Researcher: This site on a bacterial dTTP/UTP pyrophosphatase mixes basic and acidic side chains with exposed backbone and nonpolar patches. How does an antibody Fv suit all of them?

The target is: MSTLEDPTSLVLASASPRRRDLLSQLGLRFHVAAADLDETPLRGEAADTYVLRLARAKAHAVAERFPEAWVLAADTTVALGPELLGKPADPGEARHMLRRLSGQTHAVYTGVALAGRAEAATVVRTGVTFRTLSDGEIDWYVGTGEPLDKAGAYAVQGRGGFLVASLDGSPTNVIGLPLGETLELLKRSGMRLPWSAP

The starting Fv is: VH: EVKLQQSGAELVKPGASVKLSCTASGFGRSESTYHWVKQRPGQGLEWIGRIDLYDNDIKYDPKFQGKATITVDMYSNIAYLRLTSLTSEDTAVYYCGRENDETAKDLWGAGTTVTVSS VL: DIELTQSPSSVPVTLGESVSISCRSSTSLEDSNGVVELYWFLQRPGQSPQLLIYYVSNRASGVSDRFSGSGSGTDFTLRISRVEAGDFGVYYCLQMTYLPLTFGSGTKLEIK

Computed backbone of the complex, before any changes:
């Protein structure tokens, strides 16, 4: 009955504070673990295929230690058309990415996977439209340091929120974990959620 | 090679102030947290405080309220620790540490020795 | 403040033997989501600390599988199998669940 309150029943296979915070907002109990994997995209790999493959790989790697738990993993990428935008290597690349995203609509994809007690996966897409950005705005934002460790050189929940004109889809997907879709995956896998009918 | 470089040793008189620096190279600063840690000669580790670069949240151990001030120059990627009203109790090695939000890695500086002597 | 008491305070060990180090907290380190932020560090003589274990039981990147962490609530253990020369130094636990963050009292691992 109370599997949601047993930390050994749910494992978040991510060290990301953002994913931890998002999952915590749902009142779920969980353990944290991570896997150290090669996250290089395969040649020509589409964004949805890429994030699904990595989310599954992360979930399976951690599930070796927790075979009887719901092991939840996620992987997020930013795509502009067919191009995957990774983390910028330096401030110059960050400025270049932001100029390319300026005034455009790009997509954020997150793969979400379960391994261990259950096997399931899904991919979630959100469309993100940026305002037209001035060079001054870009220079200021890059100067904060925030973009340097972020796919697509921005964080919507941080200072980078001012870049965004609109979202089409899950806003938590853009942060790094689509909560609605994640909950449906857990529910279908047999996990009792906090708001389940009395 | 990624590392944290700390400023050099300080010899100071009681009552003075000192500002220690910690410069990160080779990686971004967002979603990272800088910690400052004190170690008196022959003693254990003592947490002073941290700054979380995600939201610029600063926390101190209450024992260091008024003694220590943590700041960051985000443009230059330098974290600072200012210590005031120095006494012999402040003689220690001061380490900066940095944690990253995506990996189970941390980075530590080599430490800065502060000696308070009259 | 949460007090972390380590035992033993020092332990002489022969190379190749296994050893366990205890960290006991004055209160539970579990937050409302069941997450425990308990870490283990090694400080070798003359060096800065090195992370070994995060979130109770996860090895940091590049750390040998001879190191393992376990525990819950108030009681935590670091186990070192087949001790090597590079393992000597002082081991500290650190709790990060509640402010202020606190280090354990330390356990010195030394050659027997």
């Amino acid at each position: 009955m109370s599997t949601l309150e047993d930390p050994t029943s749910l494992v978040l296979a991510s060290a990301s504070p953002r994913r931890r915070d998002l999952l915590s907002q749902l009142g779920l109990r969980f353990h944290v673990a991570a896997a150290d994997l090669d996250e290089t995209p395969l040649r020509g790999e589409a964004a949805d295929t890429y994030v699904l493959r990595l989310a599954r790989a992360k979930a399976h790697a951690v599930a070796e230690r927790f075979p009887e738990a719901w092991v939840l993993a996620a992987d997020t990428t930013v795509a502009l058309g067919p191009e995957l935008l990774g983390k910028p290597a330096d401030p110059g690349e960050a400025r270049h990415m932001l100029r390319r995203l300026s005034g455009q609509t790009h997509a954020v994809y997150t793969g979400v996977a379960l391994a261990g007690r259950a096997e399931a996966a899904t991919v979630v897409r959100t469309g993100v439209t940026f305002r037209t950005l001035s060079d001054g705005e870009i220079d200021w934002y890059v100067g904060t340091g925030e973009p340097l460790d972020k796919a697509g050189a921005y964080a919507v929940q941080g200072r980078g929120g001012f870049l965004v004109a609109s979202l089409d889809g899950s806003p938590t997907n853009v942060i790094g974990l689509p909560l609605g879709e994640t909950l449906e995956l857990l529910k279908r896998s047999g996990m009792r959620l906090p708001w389940s009918a009395p | 090679e990624v590392k944290l470089q700390q400023s050099g040793a300080e010899l100071v008189k009681p009552g003075a102030s000192v500002k220690l620096s910690c410069t990160a190279s080779g990686f971004g600063r967002s979603e990272s947290t800088y910690h400052w840690v004190k170690q008196r000669p022959g003693q254990g580790l003592e947490w002073i405080g941290r700054i979380d670069l995600y939201d610029n949240d600063i926390k101190y151990d209450p024992k260091f309220q008024g003694k220590a001030t943590i700041t960051v120059d985000m443009y230059s990627n330098i974290a600072y620790l200012r210590l005031t009203s120095l006494t012999s109790e402040d003689t220690a090695v001061y380490y900066c540490g940095r944690e990253n939000d995506e990996t189970a890695k941390d980075l530590w500086g080599a430490g800065t020795t502060v000696t308070v002597s009259s | 403040d949460i007090e972390l008491t380590q035992s033993p305070s020092s332990v002489p060990v022969t190379l190749g033997e296994s050893v366990s180090i205890s960290c006991r907290s004055s209160t539970s380190l579990e937050d409302s989501n069941g997450v425990v932020e308990l870490y283990w560090f090694l400080q070798r003589p003359g060096q800065s600390p090195q992370l070994l274990i995060y979130y109770v039981s996860n090895r940091a990147s590049g750390v040998s599988d001879r190191f393992s962490g376990s525990g819950s609530g108030t009681d935590f253990t670091l186990r070192i199998s087949r001790v090597e020369a590079g393992d000597f130094g002082v081991y500290y636990c650190l709790q990060m669940t509640y402010l202020p963050l606190t280090f354990g009292s330390g356990t010195k691992l030394e050659i027997k």

Modeller: All structures and binding effects here come from computation, not experiment. Numbering runs sequentially along each chain. HC and LC mark the antibody's heavy and light chains; unmarked residues are the target's.

Researcher: What does LC valine 35 to aspartate, in CDR-L1, do?

Modeller: Predicted binding is far weaker, so the starting design stays. Valine rests against Arg20 and Phe30, whereas the variant has no reliable pose. Despite the nearby arginine, this spot probably needs a nonpolar group.

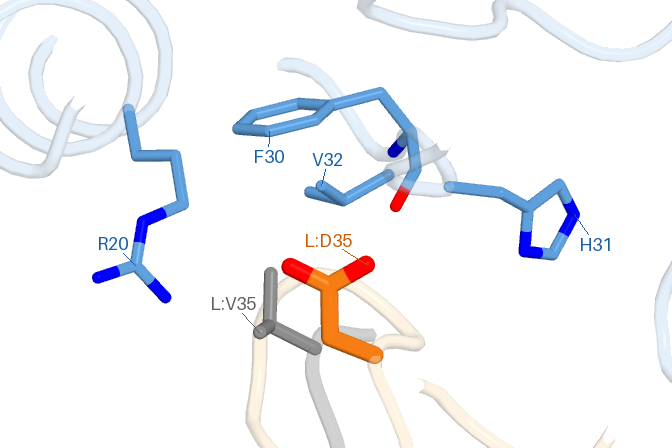
LC valine 35 to aspartate near Arg20, Phe30 and Val32, with the old side chain gray, the new orange and target residues blue. Here and below, any dashes link polar atoms that lie close in one sampled model; only those that persist from model to model count as bonds in the text.

Researcher: And LC leucine 101 to tyrosine, in CDR-L3?

Modeller: It ranks better and becomes the running best. Neither residue holds a target contact, but the pose shifts: HC Tyr54 meets Ala155, HC Met74 meets Gly145, and HC Asp101 pairs with Arg18. The benefit appears indirect.

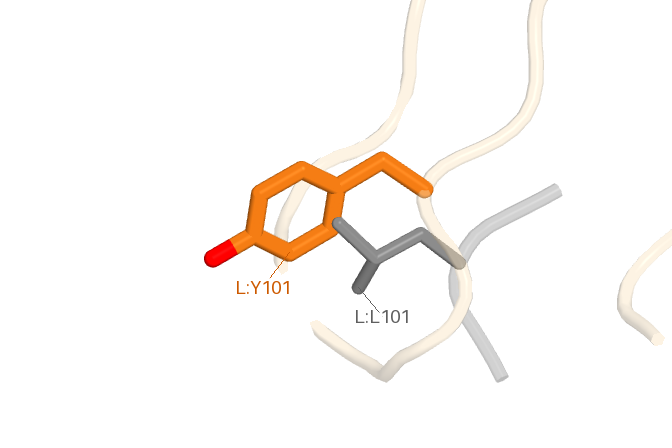
LC leucine 101 to tyrosine, with no target residue close enough to draw.

Researcher: LC serine 57 to proline, in CDR-L2?

Modeller: The modelled interaction gets stronger, and proline is kept. A backbone hydrogen bond to Arg65 gives way to packing against Leu4, which plausibly suits the nonpolar ring. Elsewhere, HC Tyr54 gains a backbone hydrogen bond with Lys150 but loses Ala155 and Gln157, and HC Glu31 leaves Lys150.

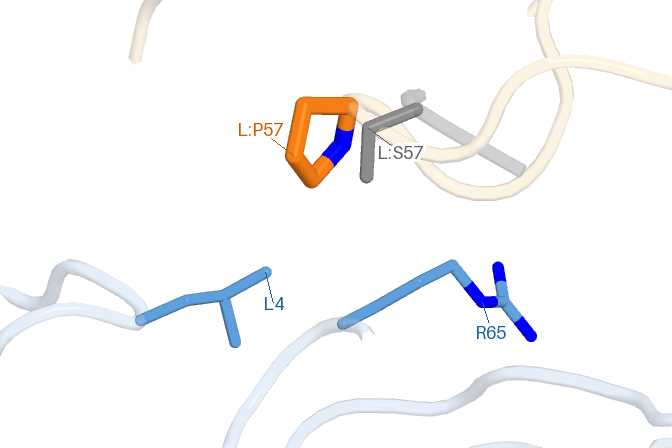
LC serine 57 to proline beside Leu4 and Arg65.

Researcher: What about LC glutamate 37 to lysine, in CDR-L1?

Modeller: This is expected to be a weaker binder, so glutamate stays. Its salt bridge to Arg20 becomes a meeting of positive charges, and LC Asp31 loses its own bridge to that arginine. Repulsion is the likely cause.

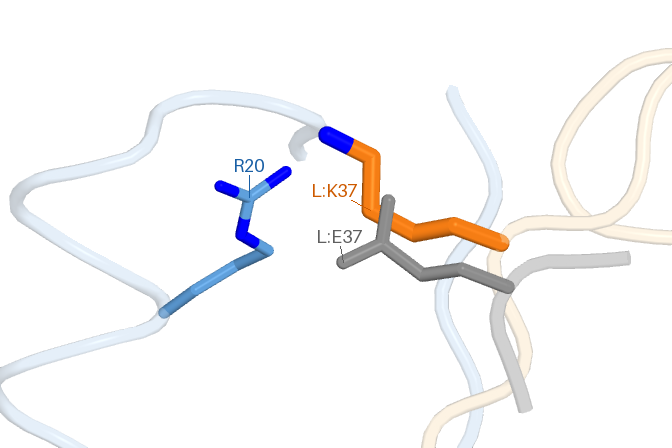
LC glutamate 37 to lysine beside Arg20.

Researcher: HC tyrosine 54 to aspartate, in CDR-H2?

Modeller: It ranks worse and is dropped. Tyrosine lies against Arg18 and Lys150, with a backbone hydrogen bond to the latter. Aspartate forms salt bridges with both instead, while HC Tyr75 loses Leu148. The ring's broad surface seems worth more than those charge pairs.

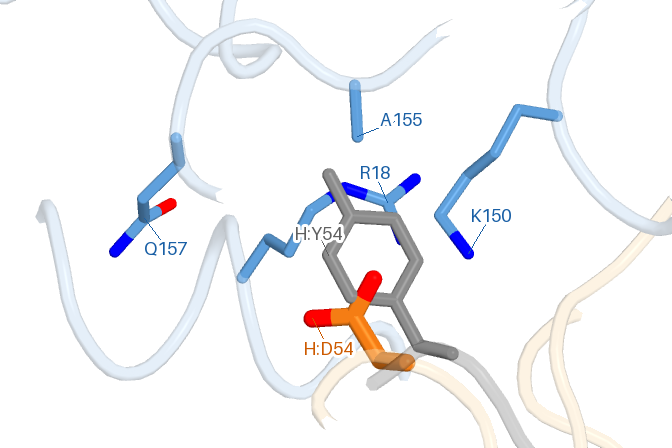
HC tyrosine 54 to aspartate among Arg18, Lys150, Ala155 and Gln157.

Researcher: Suppose we combine HC arginine 29 to tyrosine, HC lysine 105 to alanine and LC glycine 34 to lysine?

Modeller: That is predicted to destabilize the complex severely, and the running best stands. No dependable pose emerges. The salt bridges from HC Arg29 to Glu39 and HC Lys105 to Asp36 are removed, and bulk replaces a glycine grazing Arg29, Phe30 and His31. Any of these could matter.

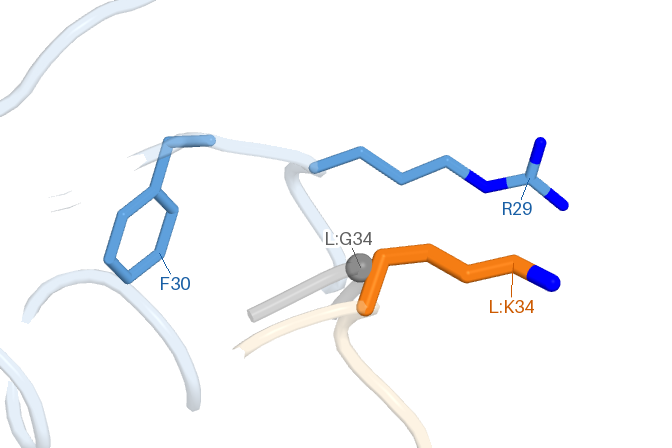
LC glycine 34 to lysine near Arg29 and Phe30.

Researcher: HC asparagine 100 to aspartate with LC tyrosine 98 to phenylalanine, in the CDR3 loops?

Modeller: Predicted binding is stronger, and both carry forward. Neither position steadily contacts the target, before or after. HC Tyr54 regains Ala155, HC Met74 packs against Gly145, and HC Tyr75 reaches Val142. The loops may settle differently, but neither substitution can be credited alone.

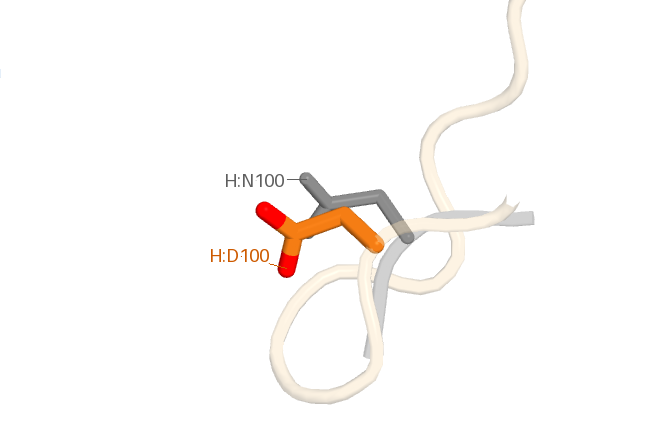
HC asparagine 100 to aspartate, with no target residue within drawing range.

Researcher: How about HC asparagine 56 to leucine, HC aspartate 106 to isoleucine and LC methionine 96 to arginine?

Modeller: Together they are predicted to stabilize the complex, and all join the running best. None of the old residues holds a target contact; of the new ones, only HC Leu56 brushes Thr144 and Arg159. However, HC Glu31 now packs against Asp149, while the backbones of HC Ser32 and HC Leu53 hydrogen-bond to Asp149 and Lys150, respectively. A closer fit to that target loop may explain the gain.

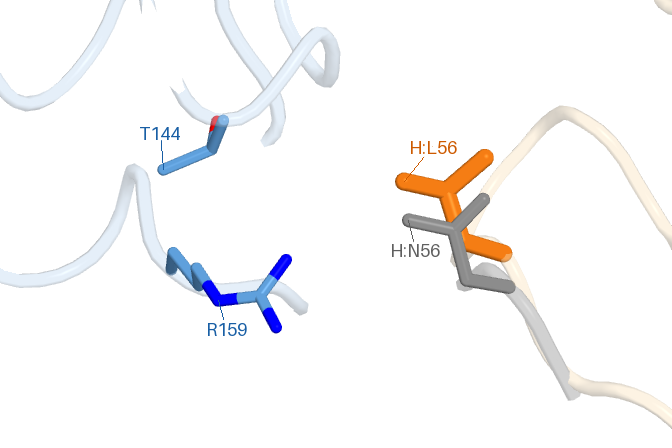
HC asparagine 56 to leucine near Thr144 and Arg159.

Researcher: LC glutamate 30 to asparagine, in CDR-L1?

Modeller: It ranks about the same, and glutamate remains. The salt bridge to Arg29 disappears with nothing replacing it, suggesting that this pair contributes little.

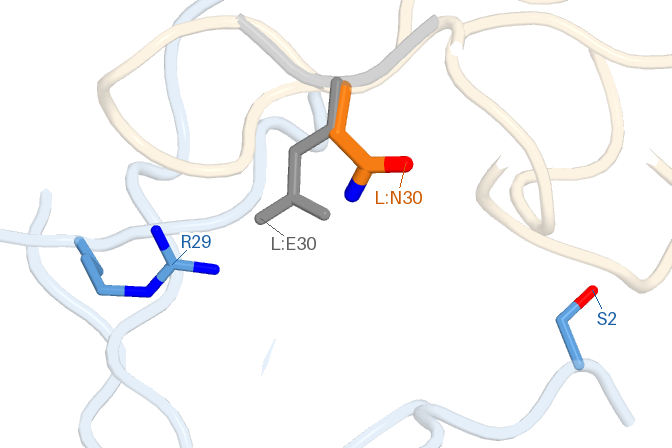
LC glutamate 30 to asparagine near Ser2 and Arg29.

Researcher: What happens with HC arginine 29 to proline, LC glycine 34 to lysine and LC tyrosine 54 to glycine?

Modeller: The modelled interaction gets weaker, so none is kept. By now HC Arg29 bridges Glu39 and Asp75 and hydrogen-bonds to Tyr50, Thr76 and Lys87; proline merely skims Lys87. LC Lys34 presses against the like-charged Arg29. Removing the framework's LC Tyr54 forfeits packing on Ala33 and Ala34 and a hydrogen bond to the Ala34 backbone. Their separate costs are unknown.

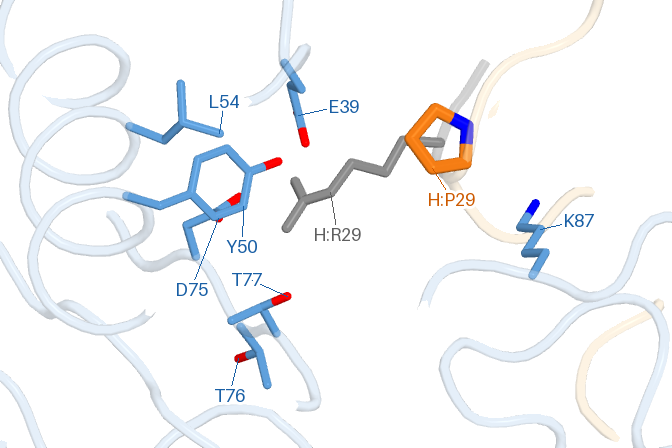
HC arginine 29 to proline among Glu39, Tyr50, Asp75, Thr76 and Lys87.

Researcher: HC serine 30 to asparagine, in CDR-H1?

Modeller: Predicted binding is essentially unchanged, and serine stays. Asparagine retains the backbone hydrogen bond to Lys87 and adds a hydrogen bond to Glu39, but HC Tyr75 loses Asp90 and Gly145. These changes may cancel.

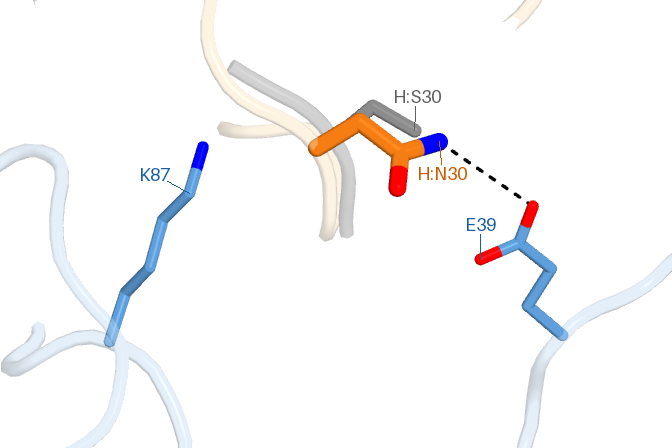
HC serine 30 to asparagine beside Glu39 and Lys87.

Researcher: And HC glutamate 102 to serine, LC glycine 34 to arginine and LC tyrosine 54 to arginine?

Modeller: The variant ranks far worse and is set aside. Its pose is uncertain, so only the old contacts offer clues. HC Glu102, in CDR-H3, bridges Arg19 and Lys58 and hydrogen-bonds to Ser14 and Ala15. Losing that charge could hurt, as could a positive charge near Arg29 or losing the ring against Ala33 and Ala34.

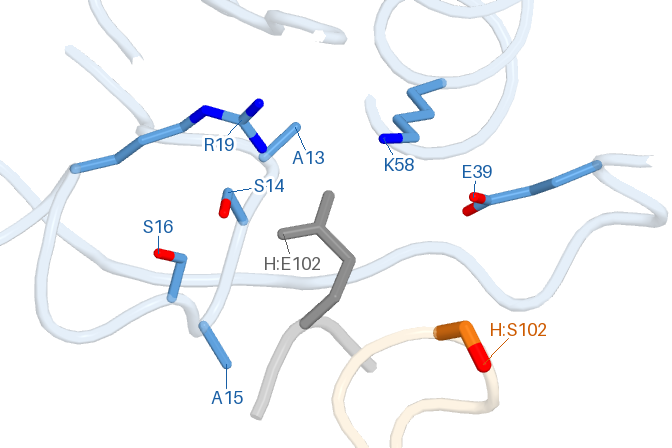
HC glutamate 102 to serine, overlaid on the earlier pose, near Ser14, Ala15, Arg19 and Lys58.

Researcher: HC glutamate 31 to tyrosine with HC leucine 53 to histidine?

Modeller: A weaker binder is expected, leaving the running best in place. Tyrosine packs against Arg18, Asp149 and Lys150 but gives up glutamate's salt bridge to Arg18. Histidine only grazes Asp149 and Lys150, where leucine packs and makes a backbone hydrogen bond. HC Asp52 also loses Arg18, and HC Ser32 loses Asp149. The added packing apparently cannot compensate.

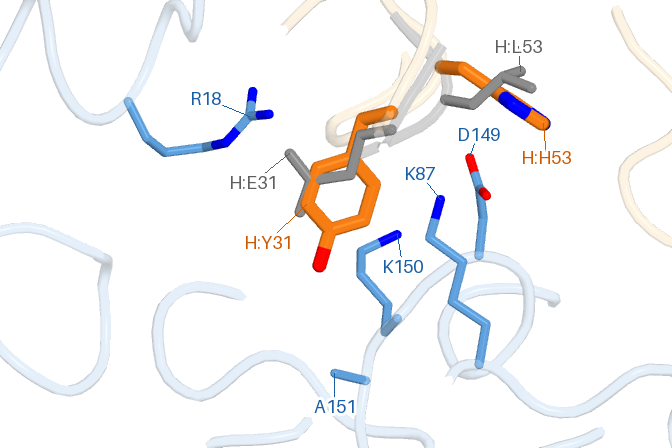
HC glutamate 31 to tyrosine and HC leucine 53 to histidine near Arg18, Asp149 and Lys150.

Researcher: HC aspartate 101 to leucine, LC asparagine 33 to methionine and LC glutamate 37 to arginine?

Modeller: Predicted binding is much weaker, and all are discarded. No convincing pose forms. The variant removes the acids pairing with Arg18 and Arg20, plus the LC Asn33 amide that hydrogen-bonds to Ser24 and the Leu28 backbone. Arginine may repel Arg20, as lysine seems to, but its share is not isolated.

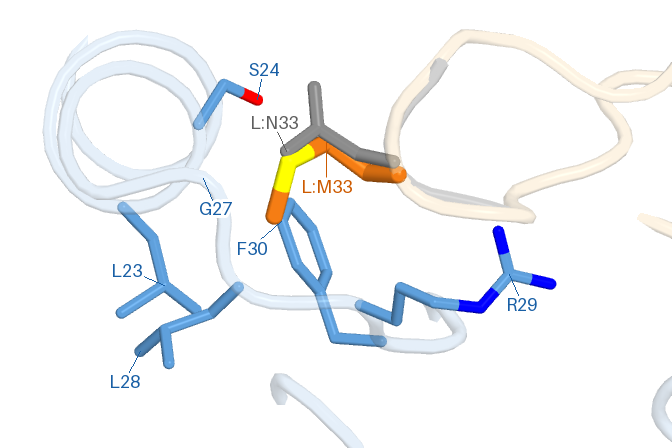
LC asparagine 33 to methionine, overlaid on the earlier pose, near Ser24, Leu28 and Phe30.

Researcher: Which design is best overall?

Modeller: The one carrying HC Leu56, Asp100 and Ile106 with LC Pro57, Arg96, Phe98 and Tyr101. It ranks far better than the start, and its predicted interface is confident.

Its sequence is: VH: EVKLQQSGAELVKPGASVKLSCTASGFGRSESTYHWVKQRPGQGLEWIGRIDLYDLDIKYDPKFQGKATITVDMYSNIAYLRLTSLTSEDTAVYYCGREDDETAKILWGAGTTVTVSS VL: DIELTQSPSSVPVTLGESVSISCRSSTSLEDSNGVVELYWFLQRPGQSPQLLIYYVPNRASGVSDRFSGSGSGTDFTLRISRVEAGDFGVYYCLQRTFLPYTFGSGTKLEIK

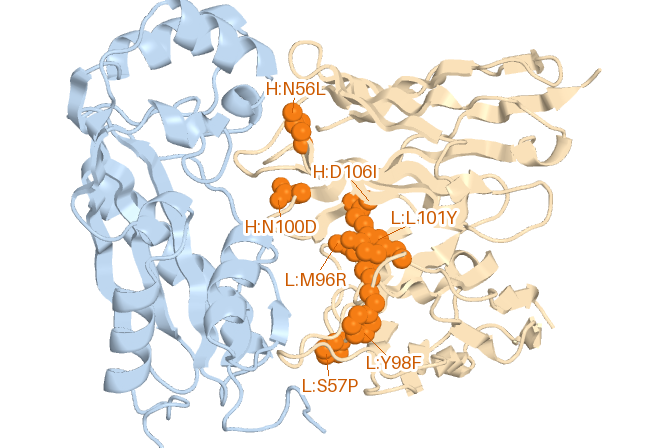
The final complex, with the target pale blue, the binder pale orange and side chains that differ from the start as orange spheres.

Researcher: So what does this target want from a binder?

Modeller: The predictions favor an acid at LC 37 facing Arg20, a nonpolar side chain at LC 35 against Phe30, an aromatic ring at HC 54 against Arg18 and Lys150, and proline at LC 57 beside Leu4.

With less isolated evidence, they favor acids at HC 31, 101 and 102 for Arg18, Arg19 and Lys58, and bases at HC 29 and 105 for Glu39, Asp75 and Asp36. The same goes for LC Asn33's hydrogen bonds and packing by HC Leu53 and LC Tyr54. Position 30 in each chain looks tolerant, and CDR3 residues outside direct contact can help.

They disfavor positive charge beside Arg20, trading the packing at LC 35 or HC 54 for aspartate, and possibly large basic residues at LC 34.